The target is a type VI secretion lipoprotein from an unclassified Pseudomonas.

Target sequence: MPFFKCPPQRWLTLIALLSLSGCSLLSSAPEPTRLDLTLAASDRLNPDQHDRPSPVVLRLFELRHPVAFETADFFSLYERPRDTLAADLLVSEELELRPGETRRLKLLVESGRHLGVLAAYRELNETRWRQVLTLGPGQRNQAVLLLDHNGIEQRRGPPAPDGEW

Starting nanobody, numbered sequentially rather than by an antibody scheme: QVQLVESGGGLVQPRGSLRLSCAASGFTFSNKRMSWYRQAPGKEREMVSTITPSDSDINYSDSVKGRFTISRDNAKNTVYLHMNSLKPEDTAVYYCNAKMLFGEPWGQGTQVTVSS

Computed backbone of the complex, before any changes:
Amino acid sequence: MPFFKCPPQRWLTLIALLSLSGCSLLSSAPEPTRLDLTLAASDRLNPDQHDRPSPVVLRLFELRHPVAFETADFFSLYERPRDTLAADLLVSEELELRPGETRRLKLLVESGRHLGVLAAYRELNETRWRQVLTLGPGQRNQAVLLLDHNGIEQRRGPPAPDGEW
Amino acid sequence: QVQLVESGGGLVQPRGSLRLSCAASGFTFSNKRMSWYRQAPGKEREMVSTITPSDSDINYSDSVKGRFTISRDNAKNTVYLHMNSLKPEDTAVYYCNAKMLFGEPWGQGTQVTVSS
């Protein structure tokens, strides 16, 4: 393109000034990461000492990095999450699932973040009471978590219903 | 019901100071990242400052660094914005916001006006 056949110093100067001005005029936030999360509790959820199903408390943690969540013990995460997770903890939410319940959540997560899921099962030694979901940054993600007497299991789920938020 | 109520705005002279407060209720305040945003007339709402639940990660926009200080008091369910060395460019409605996974509740805002 022979555009710079004109006095090239003027064009180069104008291009440089426009580039600097353009950078200062545009400021964009990172695209949020979206998650369509289905929580499906079985009829055998969180059995008590008489083998009767019971509700389970879930905590959802938005995490900068997952390692502290993956390596801490249950009581540190449950009783002292701010101290245990420190700068990795951006937000936590709590909910209760009943046996046989299906709950669908539409979540906004910052790009490059992880979602930690903790379930307060009565029997911690024999259950998978934590799960980390690693999300595609700036994308629409979907996940299905099955909760039964053995804990949390991630499984394949249908695509997001309409793809809109 | 989730509520965020901002207060402490007003008219102030240039180079003056103000302290904004945001009282929160209806949710577990201590496990939410809290933020201040502002919106000047005819402009988009912009981030001013954020503070994590542990308060170990605090961020400021470039326009307020060194002049504003965010803090939180989890016992009072309150987040603060101490604004020093105020400039006419800081004139805006200031909004408090709580990070949540299922939405972003906003307060009604408090007006800050820095006279020229």

All structures and binding effects described here are computed, and none has been measured.

The first trial changes the binder's threonine 52 to asparagine, and computed binding goes down sharply. Thr52, in CDR2, only grazes the target's Leu89 and Leu90, so its contacts do not explain the drop. The variant cannot be placed reliably on the target, and the starting sequence remains the working design.

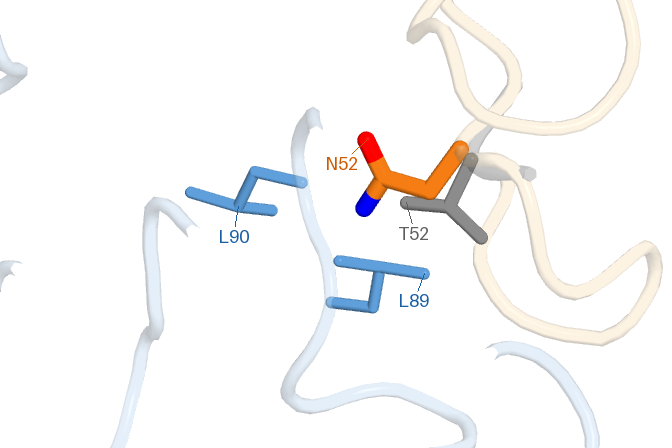
Threonine 52 to asparagine is overlaid on the earlier pose near Leu89 and Leu90, with the old side chain gray, the new one orange and target residues blue. In every panel, a dashed line is a polar contact in that particular model; the description keeps to bonds found in a majority of the models.

Changing serine 30 to threonine, asparagine 31 to leucine and leucine 101 to tyrosine gives a variant predicted to bind far worse. In CDR1 of the working design, Ser30 hydrogen-bonds to the target's Arg82, and Asn31 to its Ser92. In CDR3, Leu101 rests against the target's Leu60, Glu62, Val91, Glu93 and Leu115. Tyrosine may be too bulky there, but no dependable structure emerges to test that.

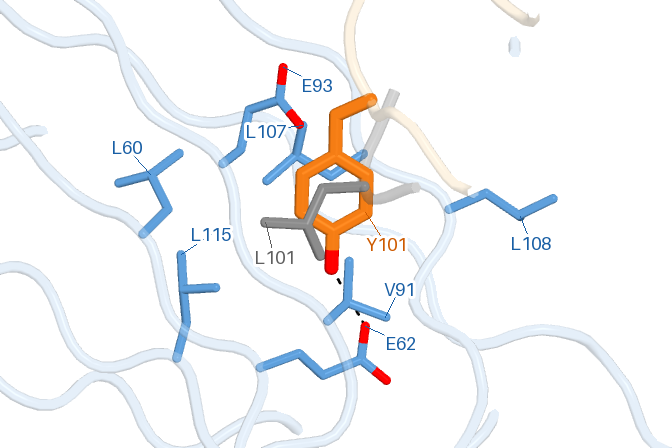
Leucine 101 to tyrosine is shown with the target's Leu60, Val91, Glu93 and Leu115.

With serine 30 to valine, arginine 33 to asparagine and proline 53 to alanine, computed binding again falls steeply. The binder's Arg33 forms a salt bridge with the target's Glu110, which neutral asparagine cannot keep. Pro53 lies against the target's Arg82, Leu89 and Leu90, where alanine offers less surface. The variant's position is uncertain, and no single replacement can be blamed.

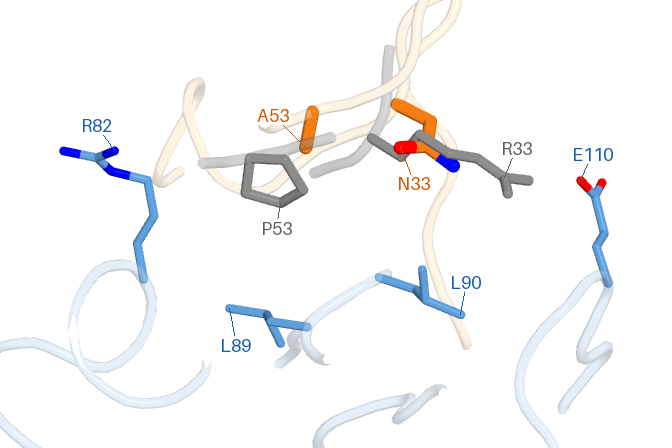
Arginine 33 to asparagine and proline 53 to alanine appear with the target's Arg82, Leu89, Leu90 and Glu110.

The next trial, asparagine 31 to histidine, serine 54 to isoleucine and serine 56 to phenylalanine, is predicted to bind much worse. The two CDR2 serines hydrogen-bond to the backbone of the target's Ala86 and Ala87. Large nonpolar groups may crowd that loop, while histidine alters the contact with the target's Ser92, though no reliable complex confirms either effect.

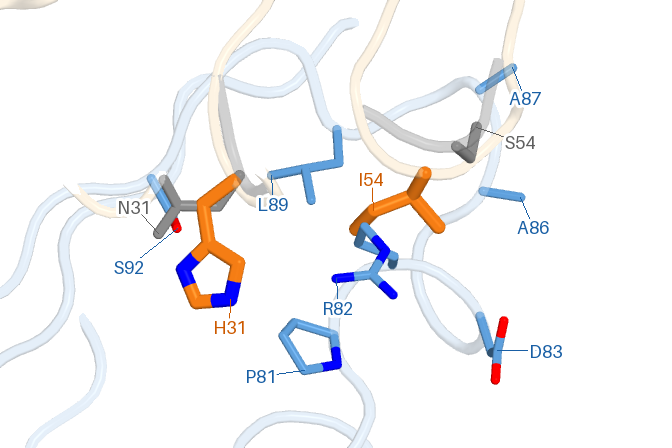
Asparagine 31 to histidine and serine 54 to isoleucine are overlaid on the earlier pose near the target's Arg82, Ala86 and Ser92.

When asparagine 31 to aspartate, threonine 52 to asparagine and aspartate 55 to glycine are combined, computed binding goes up. Asp31 keeps the backbone pairing with the target's Ser92, though not the other hydrogen bonds to it. Asn52 now hydrogen-bonds to the backbone of the target's Ala86 and Leu89. Position 55 makes no lasting contact before or after, but glycine may let CDR2 bend differently. Since Asn52 fared poorly alone, its effect appears to depend on its companions. All three replacements enter the working design.

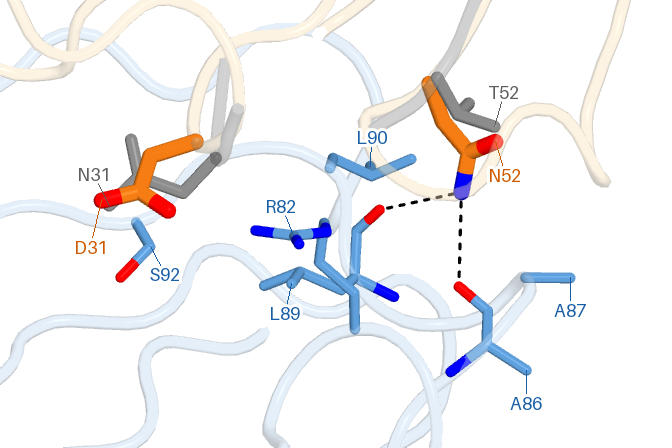
Asparagine 31 to aspartate and threonine 52 to asparagine are shown with the target's Ala86, Leu89 and Ser92.

Proline 53 to alanine, leucine 101 to phenylalanine and phenylalanine 102 to tyrosine together send computed binding far down. The binder's Phe102 lies on the target's Glu93, Leu105 and Leu107, a largely nonpolar patch that may not welcome a hydroxyl. The snug contacts of Pro53 and Leu101 are altered too, and without a trustworthy structure the causes cannot be separated.

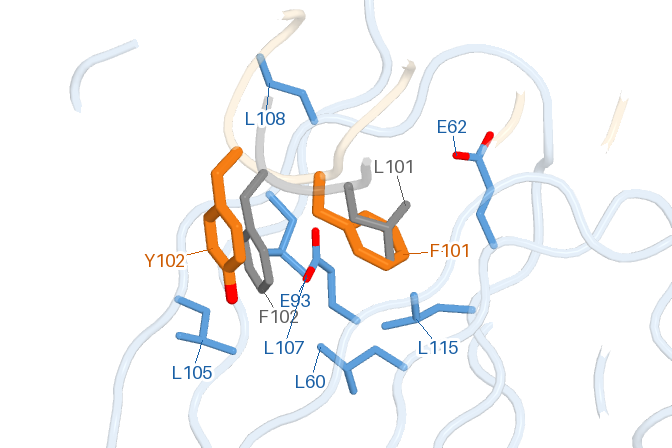
Leucine 101 to phenylalanine and phenylalanine 102 to tyrosine appear with the target's Leu60, Glu93, Leu105 and Leu107.

With lysine 32 to alanine alone, the binder is predicted to bind better. This CDR1 lysine makes a salt bridge with the target's Glu93 and a hydrogen bond to the Ser92 backbone, whereas alanine merely brushes Leu90. The binder's Asp31 gains a hydrogen bond to Ser92, but Arg33 and Leu101 lose backbone hydrogen bonds. These contacts do not readily explain the gain; perhaps confining a flexible, charged side chain costs more than it returns. Ala32 is carried forward.

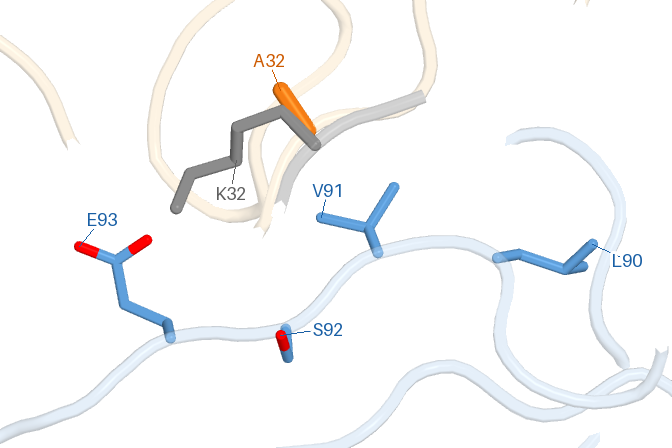
Lysine 32 to alanine is shown with the target's Leu90, Val91, Ser92 and Glu93.

Changing only proline 53 to leucine makes computed binding go down a long way. Leucine keeps proline's partners and also reaches the target's Val91 and Ser92, while the binder's Asp31 gains a salt bridge with Arg82. However, the binder's Ser54 loses its hold on the target's Ala86. Proline's compact, rigid ring probably shapes CDR2 in a way that extra contact cannot replace.

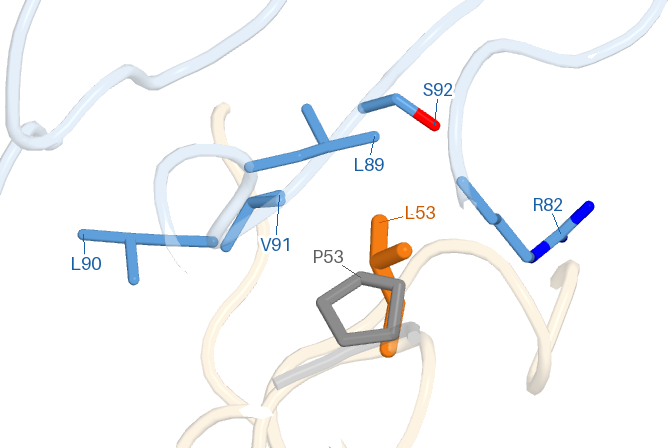
Proline 53 to leucine appears with the target's Arg82 and Leu89 through Ser92.

A variant with arginine 33 to serine, proline 53 to aspartate and leucine 101 to isoleucine is predicted to bind far worse. By now the binder's Arg33 hydrogen-bonds to the target's Ser111 and sits near the like-charged Arg64. Any relief from removing that charge may be outweighed by losing proline's ring or by isoleucine's different branching against the target's Leu60 and Val91. The arrangement of this complex remains unresolved.

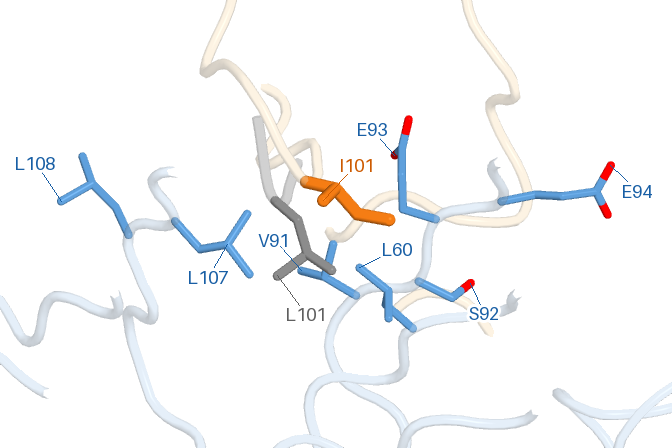
Leucine 101 to isoleucine is overlaid on the earlier pose near the target's Leu60, Val91 and Glu93.

Serine 30 to isoleucine leaves computed binding about level. The hydrogen bond to the target's Arg82 goes, but isoleucine still leans on that residue, and the binder's Leu101 regains backbone pairing with the target's Leu108. The serine hydroxyl thus seems dispensable, although the working design keeps it.

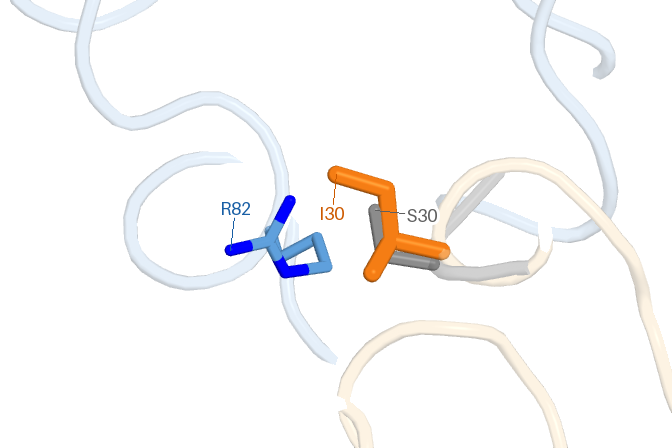
Serine 30 to isoleucine is shown beside the target's Arg82.

Computed binding drops heavily with asparagine 52 to leucine, proline 53 to glycine and lysine 99 to tyrosine. Leucine's side chain cannot make Asn52's hydrogen bonds, glycine probably loosens CDR2, and tyrosine removes a CDR3 positive charge lying against the target's Glu110. No credible placement is found to show which matters most.

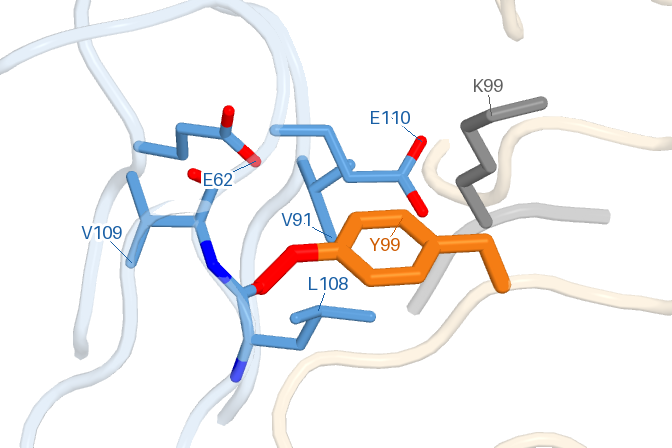
Lysine 99 to tyrosine appears with the target's Glu62, Val91 and Glu110.

Aspartate 31 to tryptophan, lysine 99 to tyrosine and methionine 100 to isoleucine yield a variant predicted to bind much worse. In the working design, Asp31 bonds to the target's Ser92 and forms a salt bridge with Arg59, while Met100 hardly reaches the target's Val91. Swapping charged residues for large aromatic ones may spoil the fit, but the variant's contacts cannot be determined.

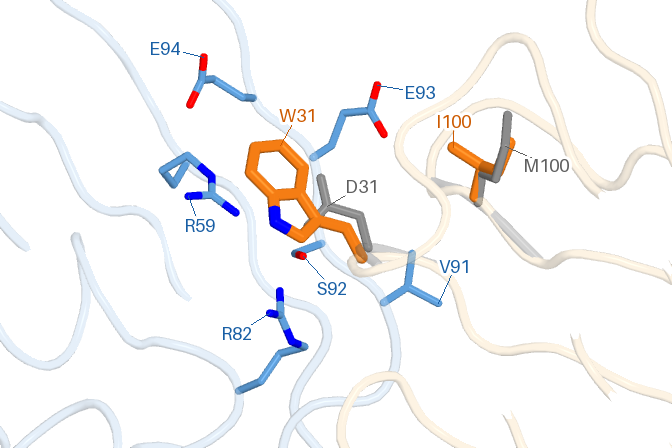
Aspartate 31 to tryptophan and methionine 100 to isoleucine are overlaid on the earlier pose near the target's Arg59, Val91 and Ser92.

After serine 30 to asparagine, serine 54 to glycine and serine 56 to asparagine, computed binding is essentially unchanged. Asn30 and Gly54 only skim the target's Arg82, and the hydrogen bond to its Ala86 disappears. Asn56, however, rests on Ala86 and keeps the bond to the Ala87 backbone, and the binder's Lys99 gains a salt bridge with the target's Glu110. Losses and gains seem to balance, and the serines stay.

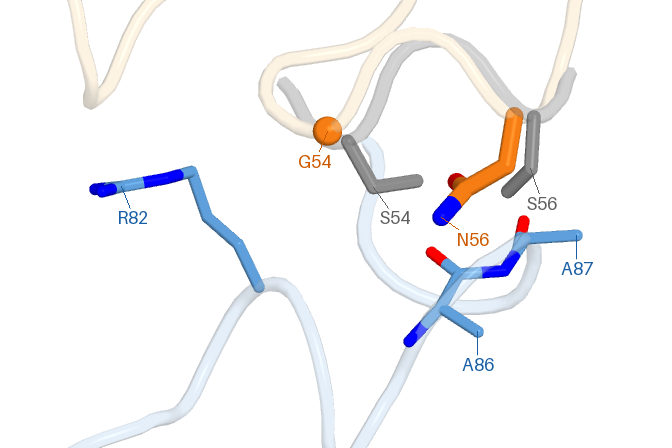
Serine 54 to glycine and serine 56 to asparagine are shown with the target's Arg82, Ala86 and Ala87.

On its own, proline 53 to aspartate is predicted to bind far worse, and its placement is unreliable. Although the target's Arg82 offers an opposite charge, Leu89 and Leu90 make poor neighbours for a carboxylate. Since nonpolar leucine also fared badly here, the ring itself probably matters.

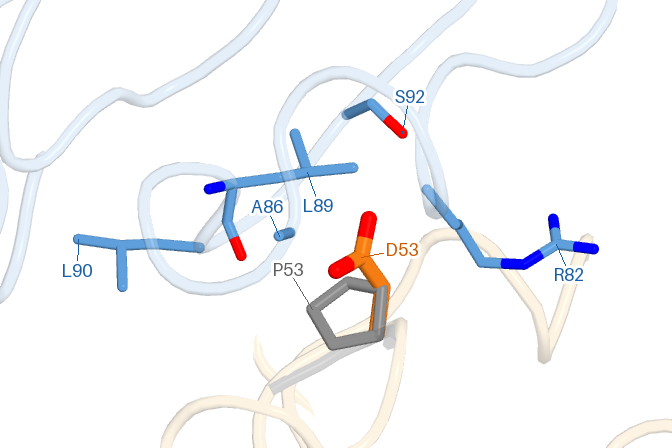
Proline 53 to aspartate is overlaid on the earlier pose near the target's Arg82, Leu89 and Leu90.

Asparagine 52 to valine, leucine 101 to methionine and glutamate 104 to serine make computed binding go up. Val52 gives up the hydrogen bonds and lightly touches the target's Arg64, Leu89 and Leu90. Met101 keeps leucine's partners and adds the target's Phe61, Ser92 and Leu107, plausibly because its unbranched chain adapts to the surface. Ser104 makes no persistent contact but removes a negative charge near the target's Glu110. The credit cannot be divided, and all three join the working design.

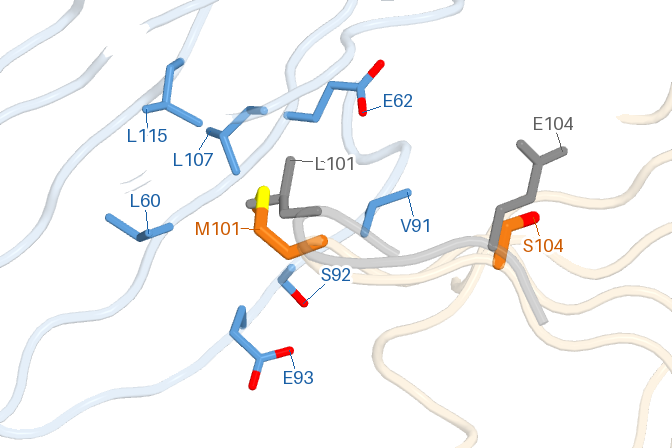
Leucine 101 to methionine and glutamate 104 to serine appear with the target's Leu60, Val91, Leu107 and Leu115.

With serine 30 to aspartate, methionine 100 to tryptophan and methionine 101 to proline, computed binding goes down markedly. Aspartate might suit the target's Arg82, but tryptophan adds bulk near its Val91, and proline cannot match Met101's reach and restricts the CDR3 backbone. These remain inferences, as no firm model of the complex results.

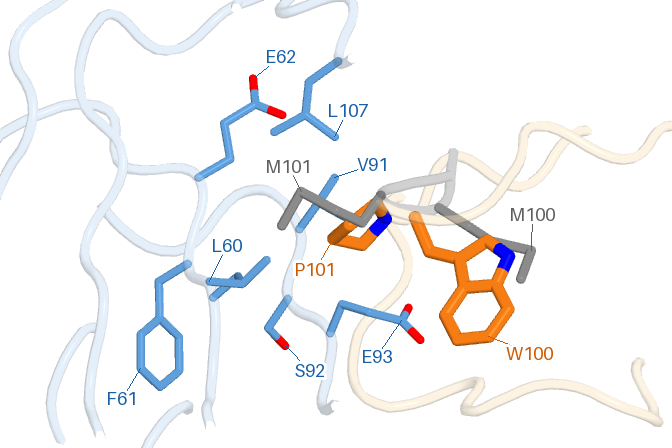
Methionine 100 to tryptophan and methionine 101 to proline are overlaid on the earlier pose near the target's Leu60, Val91 and Leu107.

The combination of serine 30 to tryptophan, valine 52 to isoleucine and lysine 99 to alanine is predicted to bind worse. Trp30 lies on the target's Arg82 without hydrogen bonding, and Ile52 meets the target's Ala87, which the binder's Asp57 no longer touches. Ala99 scarcely reaches the target's Val91 and Glu110, where lysine fitted closely. Losing that fit and complementary charge may contribute.

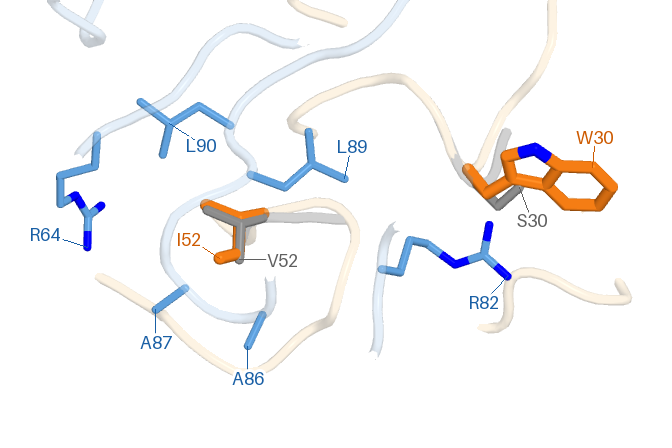
Serine 30 to tryptophan and valine 52 to isoleucine are shown with the target's Arg82, Ala87, Leu89 and Leu90.

Serine 30 to lysine, arginine 33 to glutamine and aspartate 57 to glutamate bring a large fall in computed binding. Lysine puts a positive charge by the target's Arg82, glutamine shortens a side chain resting on its Val91, and glutamate lengthens the one forming a salt bridge with its Arg64. Any of these could matter, and the variant has no well-defined position.

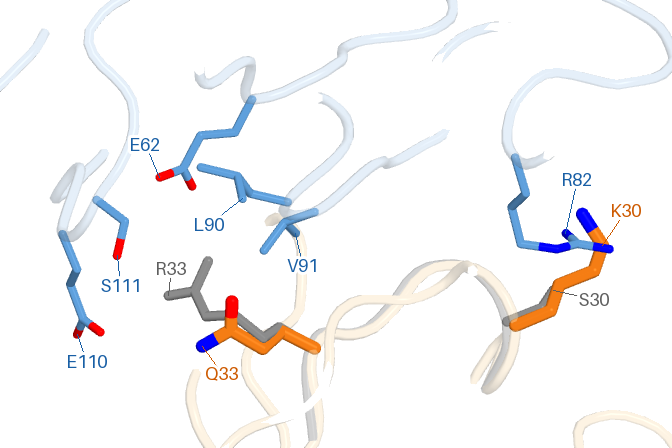
Serine 30 to lysine and arginine 33 to glutamine are overlaid on the earlier pose near the target's Arg82, Val91 and Glu110.

The best design overall carries Asp31, Ala32, Val52, Gly55, Met101 and Ser104. It has a confidently modelled interface and is predicted to bind far better than the starting nanobody.

Final sequence: QVQLVESGGGLVQPRGSLRLSCAASGFTFSDARMSWYRQAPGKEREMVSTIVPSGSDINYSDSVKGRFTISRDNAKNTVYLHMNSLKPEDTAVYYCNAKMMFGSPWGQGTQVTVSS

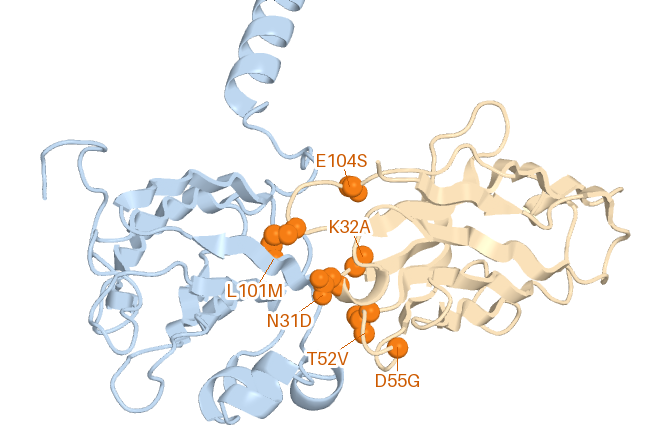
The final complex shows the target in pale blue and the binder in pale orange, with side chains that differ from the start as orange spheres.

The predictions favor a binder that covers the target's nonpolar strand residues with a flexible hydrophobic side chain at 101, best methionine among those tried, and with Phe102 beside it. In CDR2 they favor Pro53 against the target's Arg82, Leu89 and Leu90, small or modest polar residues at 54 and 56, and Asp57 opposite the target's Arg64. In CDR1 they favor Asp31 paired with the target's Ser92, and alanine over lysine at 32. Arg33 and Lys99 seem worth keeping, as does a neutral residue at 104, though none was tested alone. Position 30 accepts serine, isoleucine or asparagine, and the preference at 52 appears to depend on context. The clearest thing to avoid is replacing Pro53. Evidence from combined replacements also argues against bulky residues at 31, 54 and 56 and against rings at 99 and 101.